# Nanobody recognition of the UPF0250 protein PG1C_00135

The target was the bacterial UPF0250 protein PG1C_00135: MDKPTLIDFPCDFPLKIMGAHADDFAQTIASVVIKHAPEFDAATMTMRPSRAGNYLALTCTVRATSQTQLDALYLELGAHPMVKVVL

The starting nanobody, numbered sequentially along its chain, was: QLQLVESGGGLVQAGGSLRLSCTASGSASAMGWFRQGPGKEREFVASISVSDGNTYYADSVKGRFTISRDNAKNTLYLQMNSLKSEDTAVYYCAALVVRPGGYAELHWGKGTRVTVSS

In silico complex, binder last:
């Protein structure tokens, strides 16, 4: 039995993505996010070193319209070779 | 550990059809199919949300492929119609497991090969 989410769609949903130290990490991840959320503005993305310093952590705030959209985005991000963790 | 076992791959002529299956050993929040063609990076094909059964497709397969799931058998399917040579790939089943705190884990099958000949 699925419980109701605390999220009322549509909403601004902050995805947190941790991955490789690479020059193109942010650009590459933004492309995946835009595929699922075409209105996403990459200029709003933030990036900082992870707590242990081994990875880069991105926050992408997306206009989420459904659980199906978020699930597909999580799947594609989690499958990406540059990505270690999606929160 | 969640285990995913794919089957149904094979050789098929262009324009033909195949149905892939993936049996899961446990629960997931969402399941999907990815594929990796010769010399290419792995790419997203389709997904289904377990809670409501809603689906999402990559543009390259929309209208030709149908993802579905049998909850009683814990089995994910991909019906592939109107196959093209560019659909030749190893197809991987994937499952998204969301842990407390929102931590998402992705689990993978070993893959099943699909070859589309002209």
């Amino acid at each position: 039995m699925d419980k109701p989410t605390l999220i009322d769609f549509p909403c601004d949903f902050p995805l947190k993505i941790m991955g490789a130290h690479a020059d193109d990490f942010a650009q590459t991840i933004a492309s995946v996010v835009i595929k699922h959320a075409p209105e996403f503005d990459a200029a709003t993305m933030t990036m900082r070193p992870s707590r242990a310093g081994n990875y880069l952590a991105l926050t992408c705030t997306v206009r989420a319209t459904s659980q199906t959209q978020l699930d597909a985005l999580y799947l594609e991000l989690g499958a990406h070779p540059m990505v270690k963790v999606v929160l | 550990q969640l285990q995913l076992v794919e089957s149904g791959g094979g050789l098929v002529q262009a324009g033909g059809s195949l149905r892939l299956s993936c049996t899961a050993s446990g629960s997931a929040s969402a399941m999907g199919w990815f594929r990796q063609g010769p010399g290419k990076e792995r790419e997203f094909v389709a997904s289904i949300s377990v809670s409501d059964g809603n689906t999402y497709y990559a543009d390259s397969v929309k209208g030709r492929f149908t993802i579905s799931r049998d909850n009683a058998k814990n089995t994910l399917y991909l019906q592939m119609n109107s196959l093209k040579s560019e659909d030749t790939a190893v197809y991987y089943c994937a499952a998204l497991v969301v842990r407390p705190g929102g931590y998402a884990e992705l689990h993978w099958g070993k893959g099943t090969r699909v070859t589309v000949s002209s």

All structures and binding effects were computed rather than measured, and may be mistaken.

## 1. N54M/Y103T

The N54M/Y103T mutant was predicted to bind the target worse and was dropped. In the starting binder, Asn54 lay against target Thr68, and Tyr103 against target Leu87. The mutant could not be placed reliably on the target. Threonine probably covers a leucine less well than an aromatic ring does, although either mutation could have been responsible.

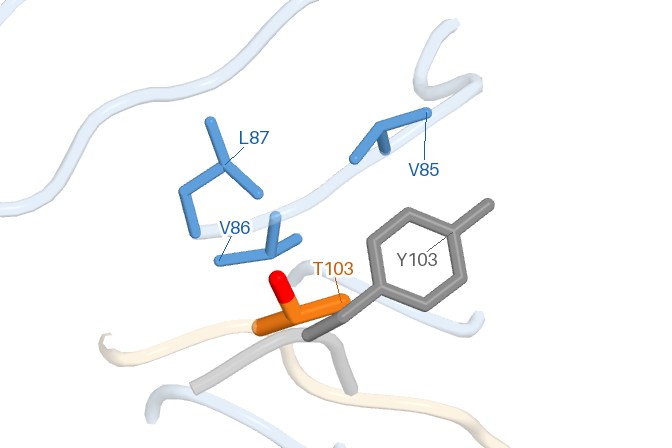
Y103T, with the old side chain in gray, the new one in orange, and target Val85, Val86 and Leu87 in blue. Only one of the repeated predictions is pictured each time, with dashes for its possible hydrogen bonds; a bond that most other predictions lack is treated as absent in the text.

## 2. S29Q/N54S

With S29Q/N54S in place, predicted binding stayed about level. Binder Ser29 had only grazed target Asp71, whereas the longer glutamine reached it with a hydrogen bond. Binder Ser54 kept the asparagine's contact with target Thr68. The new bond may have done little more than replace bonds to water, and the parent sequence was retained.

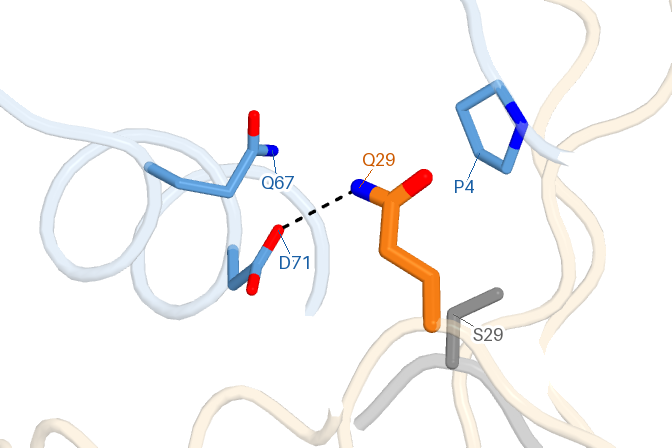
S29Q beside target Pro4, Gln67 and Asp71.

## 3. A30G/Y56R

Introducing A30G/Y56R brought a decline in predicted binding, and neither mutation was kept. Binder Ala30 had rested on target Asp71, while binder Tyr56 had packed against target His36 and Ala72 and hydrogen-bonded to the histidine. No dependable complex emerged for the mutant. Losing a methyl group and exchanging a flat ring for a flexible cation could each have loosened the fit.

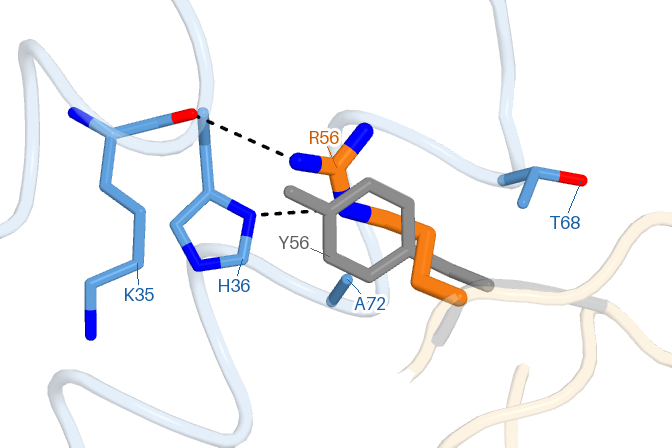
Y56R with target Lys35, His36, Thr68 and Ala72.

## 4. G32A/Y56D

Following G32A/Y56D, modelled binding was reduced, so the parent sequence stood. Binder Gly32 had made only glancing contact with target Leu75, and the mutant's binding geometry was uncertain. A short, charged aspartate seems a poor substitute for the tyrosine ring against target His36 and Ala72, but the added methyl at binder position 32 may also have mattered.

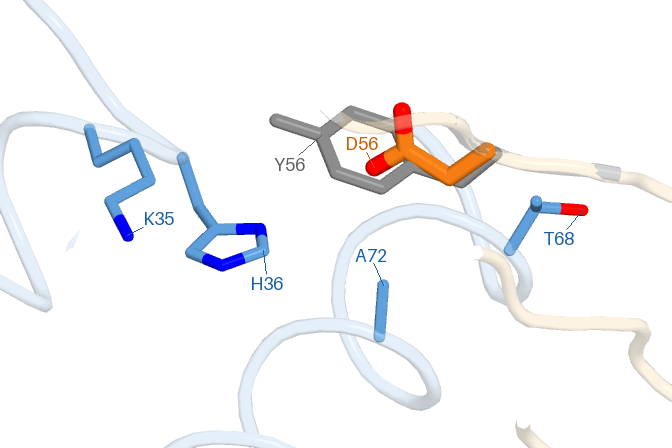
Y56D superimposed on the parent pose, with target Lys35, His36, Thr68 and Ala72.

## 5. S51R/D52N

The S51R/D52N mutant was set aside as a weaker predicted binder. Binder Ser51 had no persistent partner, and binder Asp52 scarcely reached target Thr68. The mutations made this loop more positive, but with no trustworthy placement for the mutant, the contacts did not explain the loss.

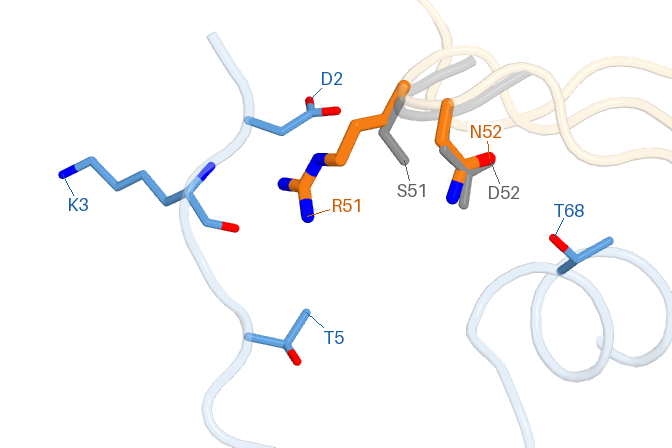
S51R/D52N overlaid on the parent pose, with target Asp2, Lys3, Thr5 and Thr68.

## 6. M31I/D52T

With M31I/D52T in place, computed binding fell, and the pair was discarded. Binder Met31 and Asp52 had only brushed target Leu75 and Thr68, respectively, and the mutant had no well-defined pose. Both new side chains branch at the β-carbon, so an effect on loop shape was plausible, though unproven.

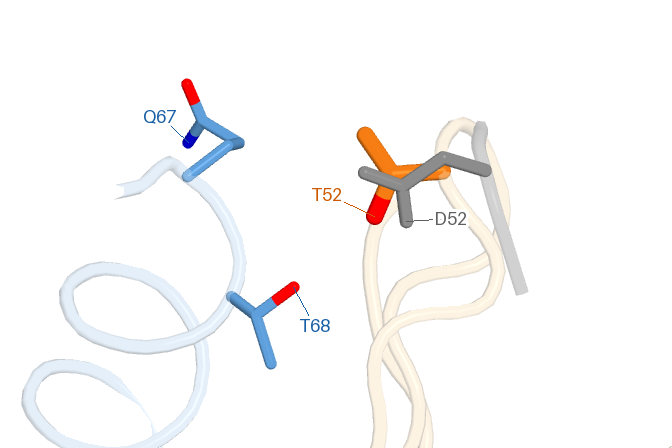
D52T laid onto the parent pose, near target Gln67 and Thr68.

## 7. L96V/A104S

Introducing L96V/A104S weakened predicted binding, leaving the parent sequence unchanged. Binder Leu96 had packed against target Tyr74 and Leu75. Binder Ala104 had touched the same tyrosine while forming a main-chain hydrogen bond with target Val86. The mutant's contacts could not be assigned with confidence, but valine has less reach than leucine and serine is more polar than alanine, so both may have suited this hydrophobic patch poorly.

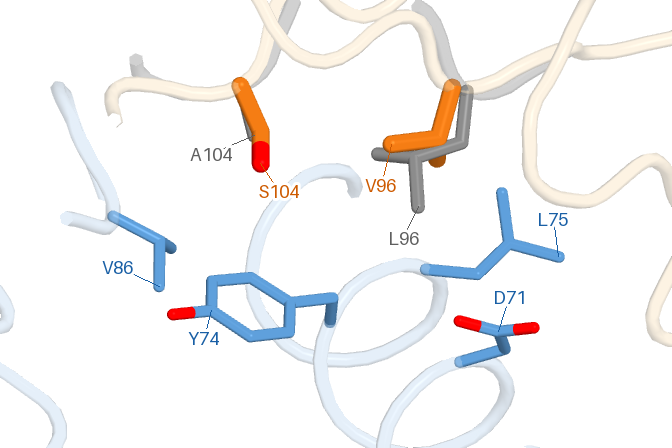
L96V/A104S with target Asp71, Tyr74, Leu75 and Val86.

## 8. S49T/L106I

Following S49T/L106I, predicted binding was enhanced, and the mutant became the parent sequence. Binder Ser49 had hydrogen-bonded to target Asp71. Threonine kept that bond, added another to target Thr68 and also packed against the aspartate, perhaps because its methyl group filled space and oriented the hydroxyl.

Binder Ile106 retained the leucine's contacts with target Leu75 and Gly78 but lost target Ala79, while binder Leu96 gained contact with target Asp71. The separate contributions of the two mutations were not established.

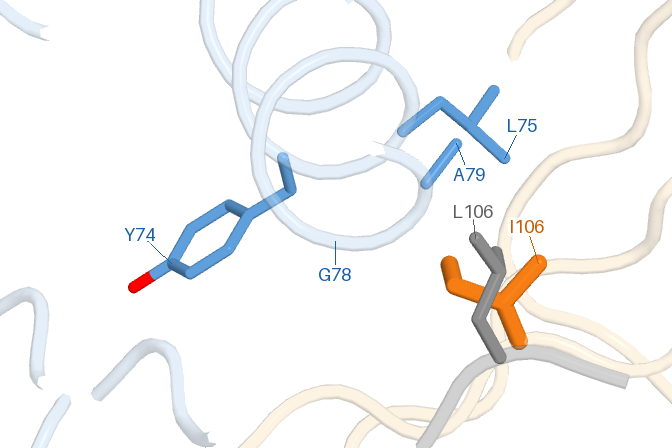
L106I with target Tyr74, Leu75, Gly78 and Ala79.

## 9. T49K/D52M

The T49K/D52M mutant was predicted to bind far worse and was rejected. It lacked the hydroxyl through which binder Thr49 had bonded to target Thr68 and Asp71, whereas binder Asp52 had been marginal to the interface. No convincing complex was obtained. Lysine can pair with aspartate, but it may have been too long for a site that threonine already reached.

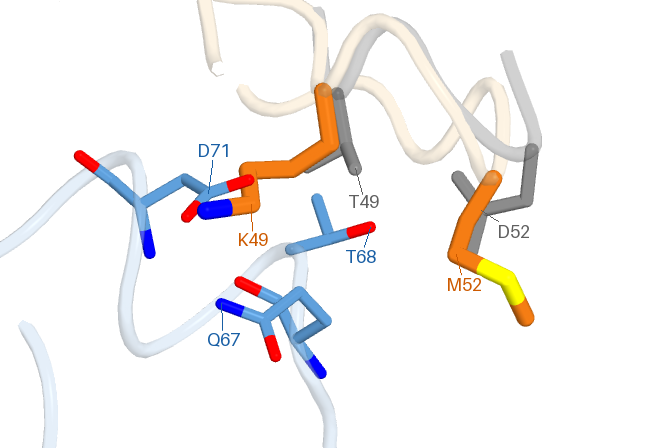
T49K/D52M superimposed on the parent pose, with target Gln67, Thr68 and Asp71.

## 10. T49S/L96I

With T49S/L96I in place, modelled binding fell steeply, and neither mutation was carried forward. Binder Thr49 and Leu96 had both packed against target Asp71, the leucine also covering target Tyr74 and Leu75. The mutant's orientation was unresolved. Merely deleting one methyl group and moving another was enough, which suggested that this surface was sensitive to side-chain shape.

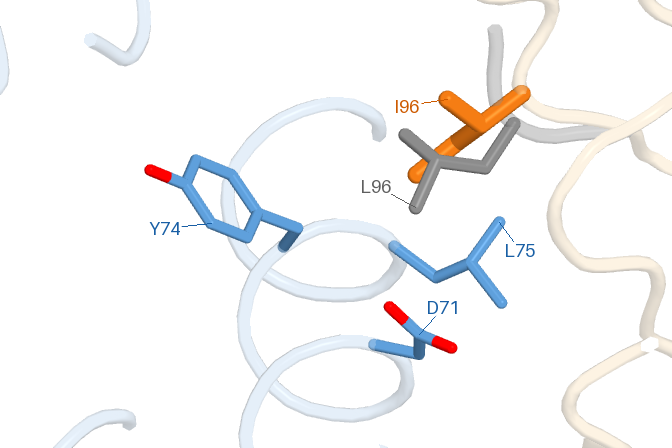
L96I overlaid on the parent pose, with target Asp71, Tyr74 and Leu75.

## 11. A30H/A94F

Introducing A30H/A94F produced a large decline in predicted binding, and the mutant was dropped. Binder Ala30 had sat against target Asp71, with binder Ala94 just within reach of target Leu75. Replacing these methyl groups with rings may have crowded the interface or the nanobody itself, although there was no reliable pose to confirm it.

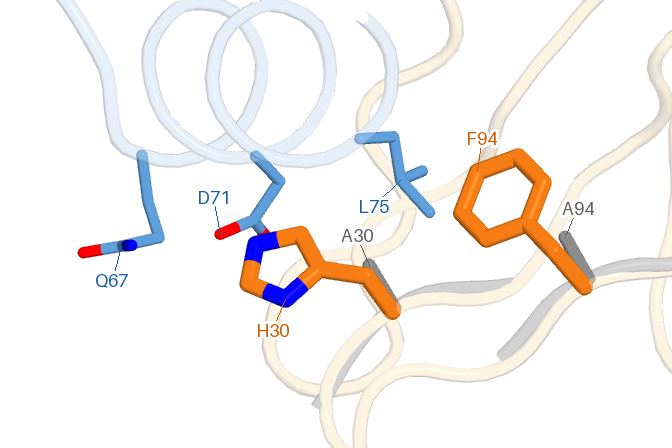
A30H/A94F laid onto the parent pose, with target Gln67, Asp71 and Leu75.

## 12. V50W/G102S

Following V50W/G102S, computed binding was greatly enhanced, and both mutations entered the parent sequence. Neither valine nor tryptophan at binder position 50 made steady contact with the target. Binder Gly102 had skimmed target Lys3, Val86 and Leu87, and serine skimmed only the leucine. These contacts did not account for the gain, which may have arisen indirectly through the conformation of the binding loops.

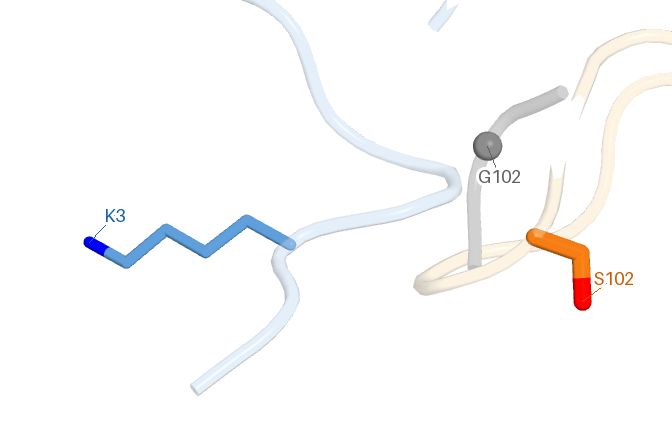
G102S near target Lys3.

## 13. L96M/Y103W

The L96M/Y103W mutant bound far worse in the prediction and was discarded. Like the residues they replaced, binder Met96 packed against target Asp71, Tyr74 and Leu75, and binder Trp103 against target Val85 and Leu87. However, the main-chain hydrogen bond between binder Ala104 and target Val86 disappeared. One or both new side chains may have kept their partners at the cost of shifting the backbone away from the target strand.

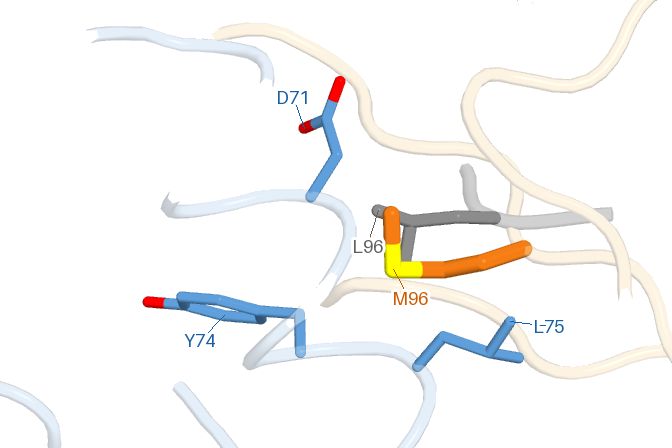
L96M with target Asp71, Tyr74 and Leu75.

## 14. T49S/N54S

With T49S/N54S in place, predicted binding fell sharply, so the parent sequence was kept. Binder Ser49 still hydrogen-bonded to target Asp71, but lost the threonine's packing there and its bond to target Thr68. Binder Ser54 stayed against that target threonine and gained a hydrogen bond to it. Because N54S had been tolerated alongside S29Q, T49S was the likelier cause, although the backgrounds differed.

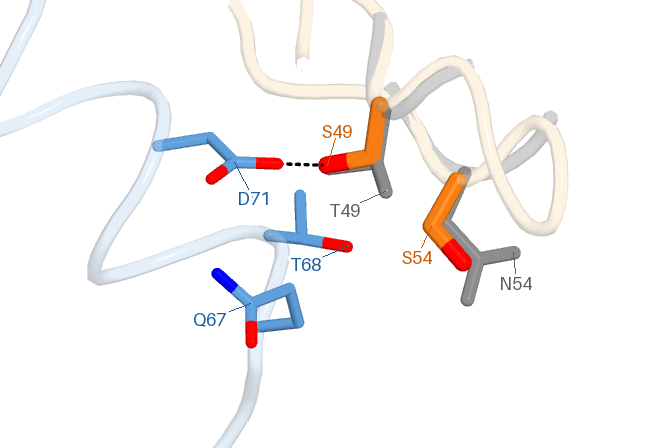
T49S/N54S with target Gln67, Thr68 and Asp71.

## 15. D52Y/A94D

Introducing D52Y/A94D led to a large loss of modelled binding, and the pair was rejected. Binder Asp52 and Ala94 had made only faint contact with target Thr68 and Leu75, respectively, and the mutant could not be positioned with any certainty. A carboxylate near the target leucine might be costly to desolvate, though the bulky tyrosine could also have interfered.

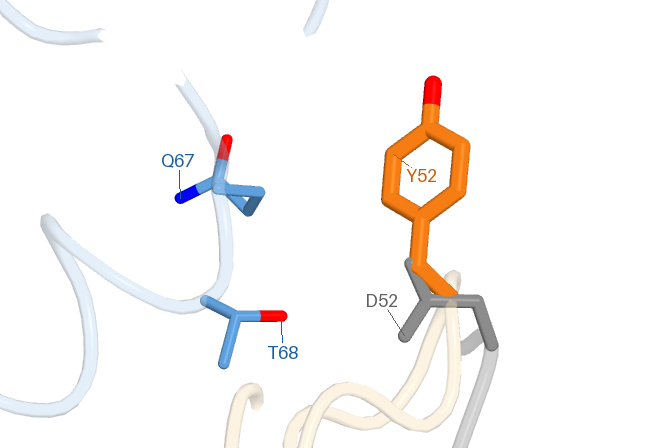
D52Y superimposed on the parent pose, near target Gln67 and Thr68.

## 16. P100Y/Y103M

Following P100Y/Y103M, predicted binding was reduced, and the mutant was not retained. Binder Pro100 had packed against target Asp2, whereas the tyrosine only grazed target Pro4 and Thr5. Binder Met103 preserved the contacts with target Val85 and Leu87. The loss could have reflected the missing proline contact, a more flexible loop, or poorer coverage of the strand without an aromatic ring.

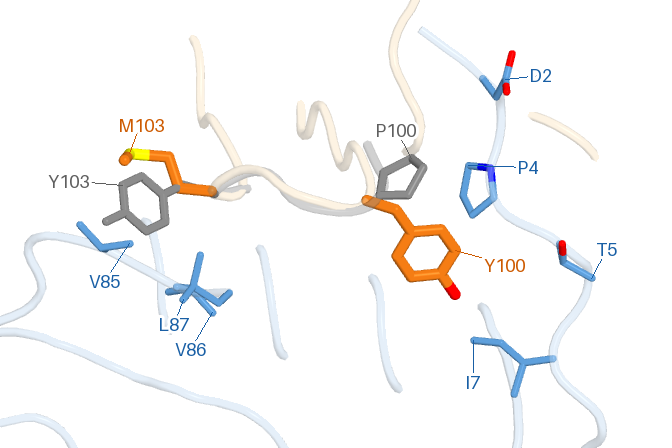
P100Y/Y103M with target Asp2, Pro4, Thr5, Ile7, Val85, Val86 and Leu87.

## 17. V98F/S102G

The V98F/S102G mutant was predicted to bind better and became the parent sequence. Binder Val98 had made no lasting contact, but phenylalanine reached target Lys3 and Tyr74, whose aliphatic stem and aromatic ring are both suitable partners for a phenyl group. The restored binder Gly102 lightly touched target Met1, Lys3, Val86 and Leu87, and binder Ala104 gained packing against target Val86. The new ring offered a plausible explanation, though glycine's flexibility may have helped.

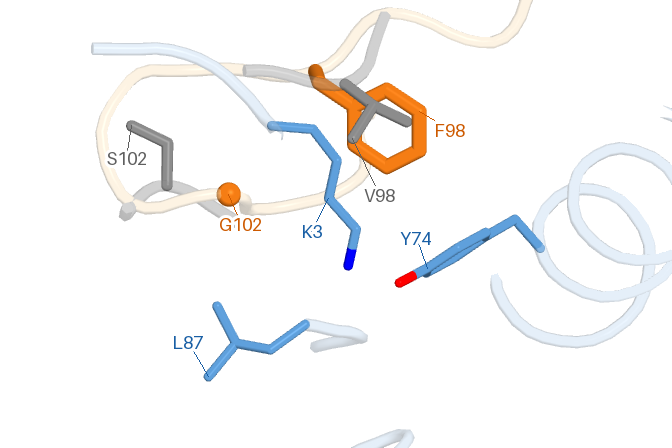
V98F/S102G with target Lys3, Tyr74 and Leu87.

## 18. N54D/A94L

With N54D/A94L in place, computed binding fell, and the parent sequence stood. Binder Asp54 lay against target Thr68 as asparagine had, while binder Leu94 only brushed target Leu75 and Ala79. These small changes gave no clear explanation. Repulsion from target Asp71 and crowding around binder position 94 were both possible.

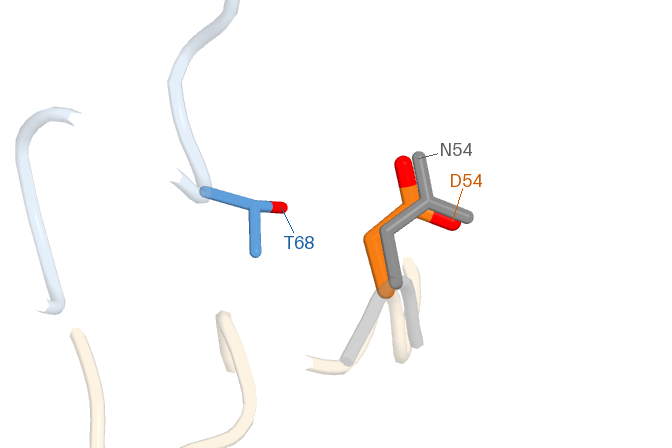
N54D beside target Thr68.

## The resulting design and the target's preferences

The best design was mutant 17, which differed from the start by S49T/V50W/V98F/L106I. It was predicted to bind far better than the starting nanobody, and its interface was modelled with confidence.

Its sequence was: QLQLVESGGGLVQAGGSLRLSCTASGSASAMGWFRQGPGKEREFVASITWSDGNTYYADSVKGRFTISRDNAKNTLYLQMNSLKSEDTAVYYCAALVFRPGGYAEIHWGKGTRVTVSS

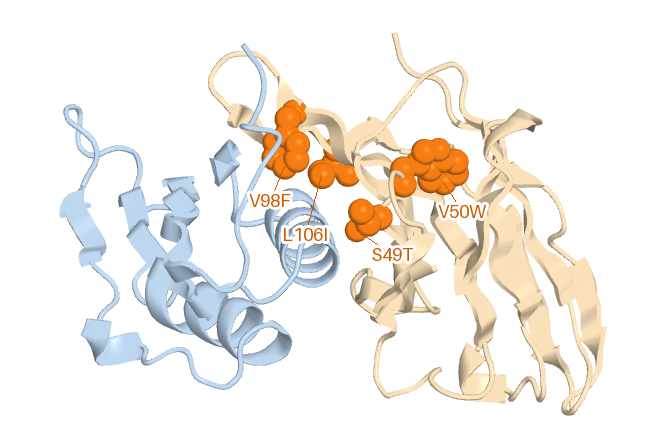
The final complex, with the target in pale blue, the binder in pale orange and the side chains that differ from the start as orange spheres.

The predictions favored a closely fitted hydrophobic surface over the target helix around Tyr74 and Leu75. Binder Leu96 covered both residues, flanked by Ile106 against target Leu75 and Gly78, and by Phe98 against target Tyr74 and Lys3. The binder's aromatic Phe34, Phe44 and Trp108, which were never varied, extended the coverage to target Glu76 and Ala79.

At the polar end of that helix, the predictions favored compact side chains: threonine at binder position 49 to bridge target Thr68 and Asp71, alanine at position 30, and a small, neutral, polar residue at position 54. On the flanks, the preferred designs kept binder Tyr56 against target His36 and Ala72, and binder Tyr103 against target Val85 and Leu87. Main-chain hydrogen bonds joined binder Ala104 to target Val86 and binder Gly101 to target Met1. Binder Trp50 accompanied a large predicted gain, but its role remained unexplained.

Because mutations came in pairs, preferences at single positions were inferences. With that reservation, the predictions disfavored binders with serine or lysine at position 49, charged replacements for Tyr56, anything larger than alanine at position 94, and every tested replacement of Asp52, Leu96 or Tyr103. They favored keeping side-chain shape and backbone pairing intact, since conservative substitutions could be costly and an added hydrogen bond did not guarantee a gain.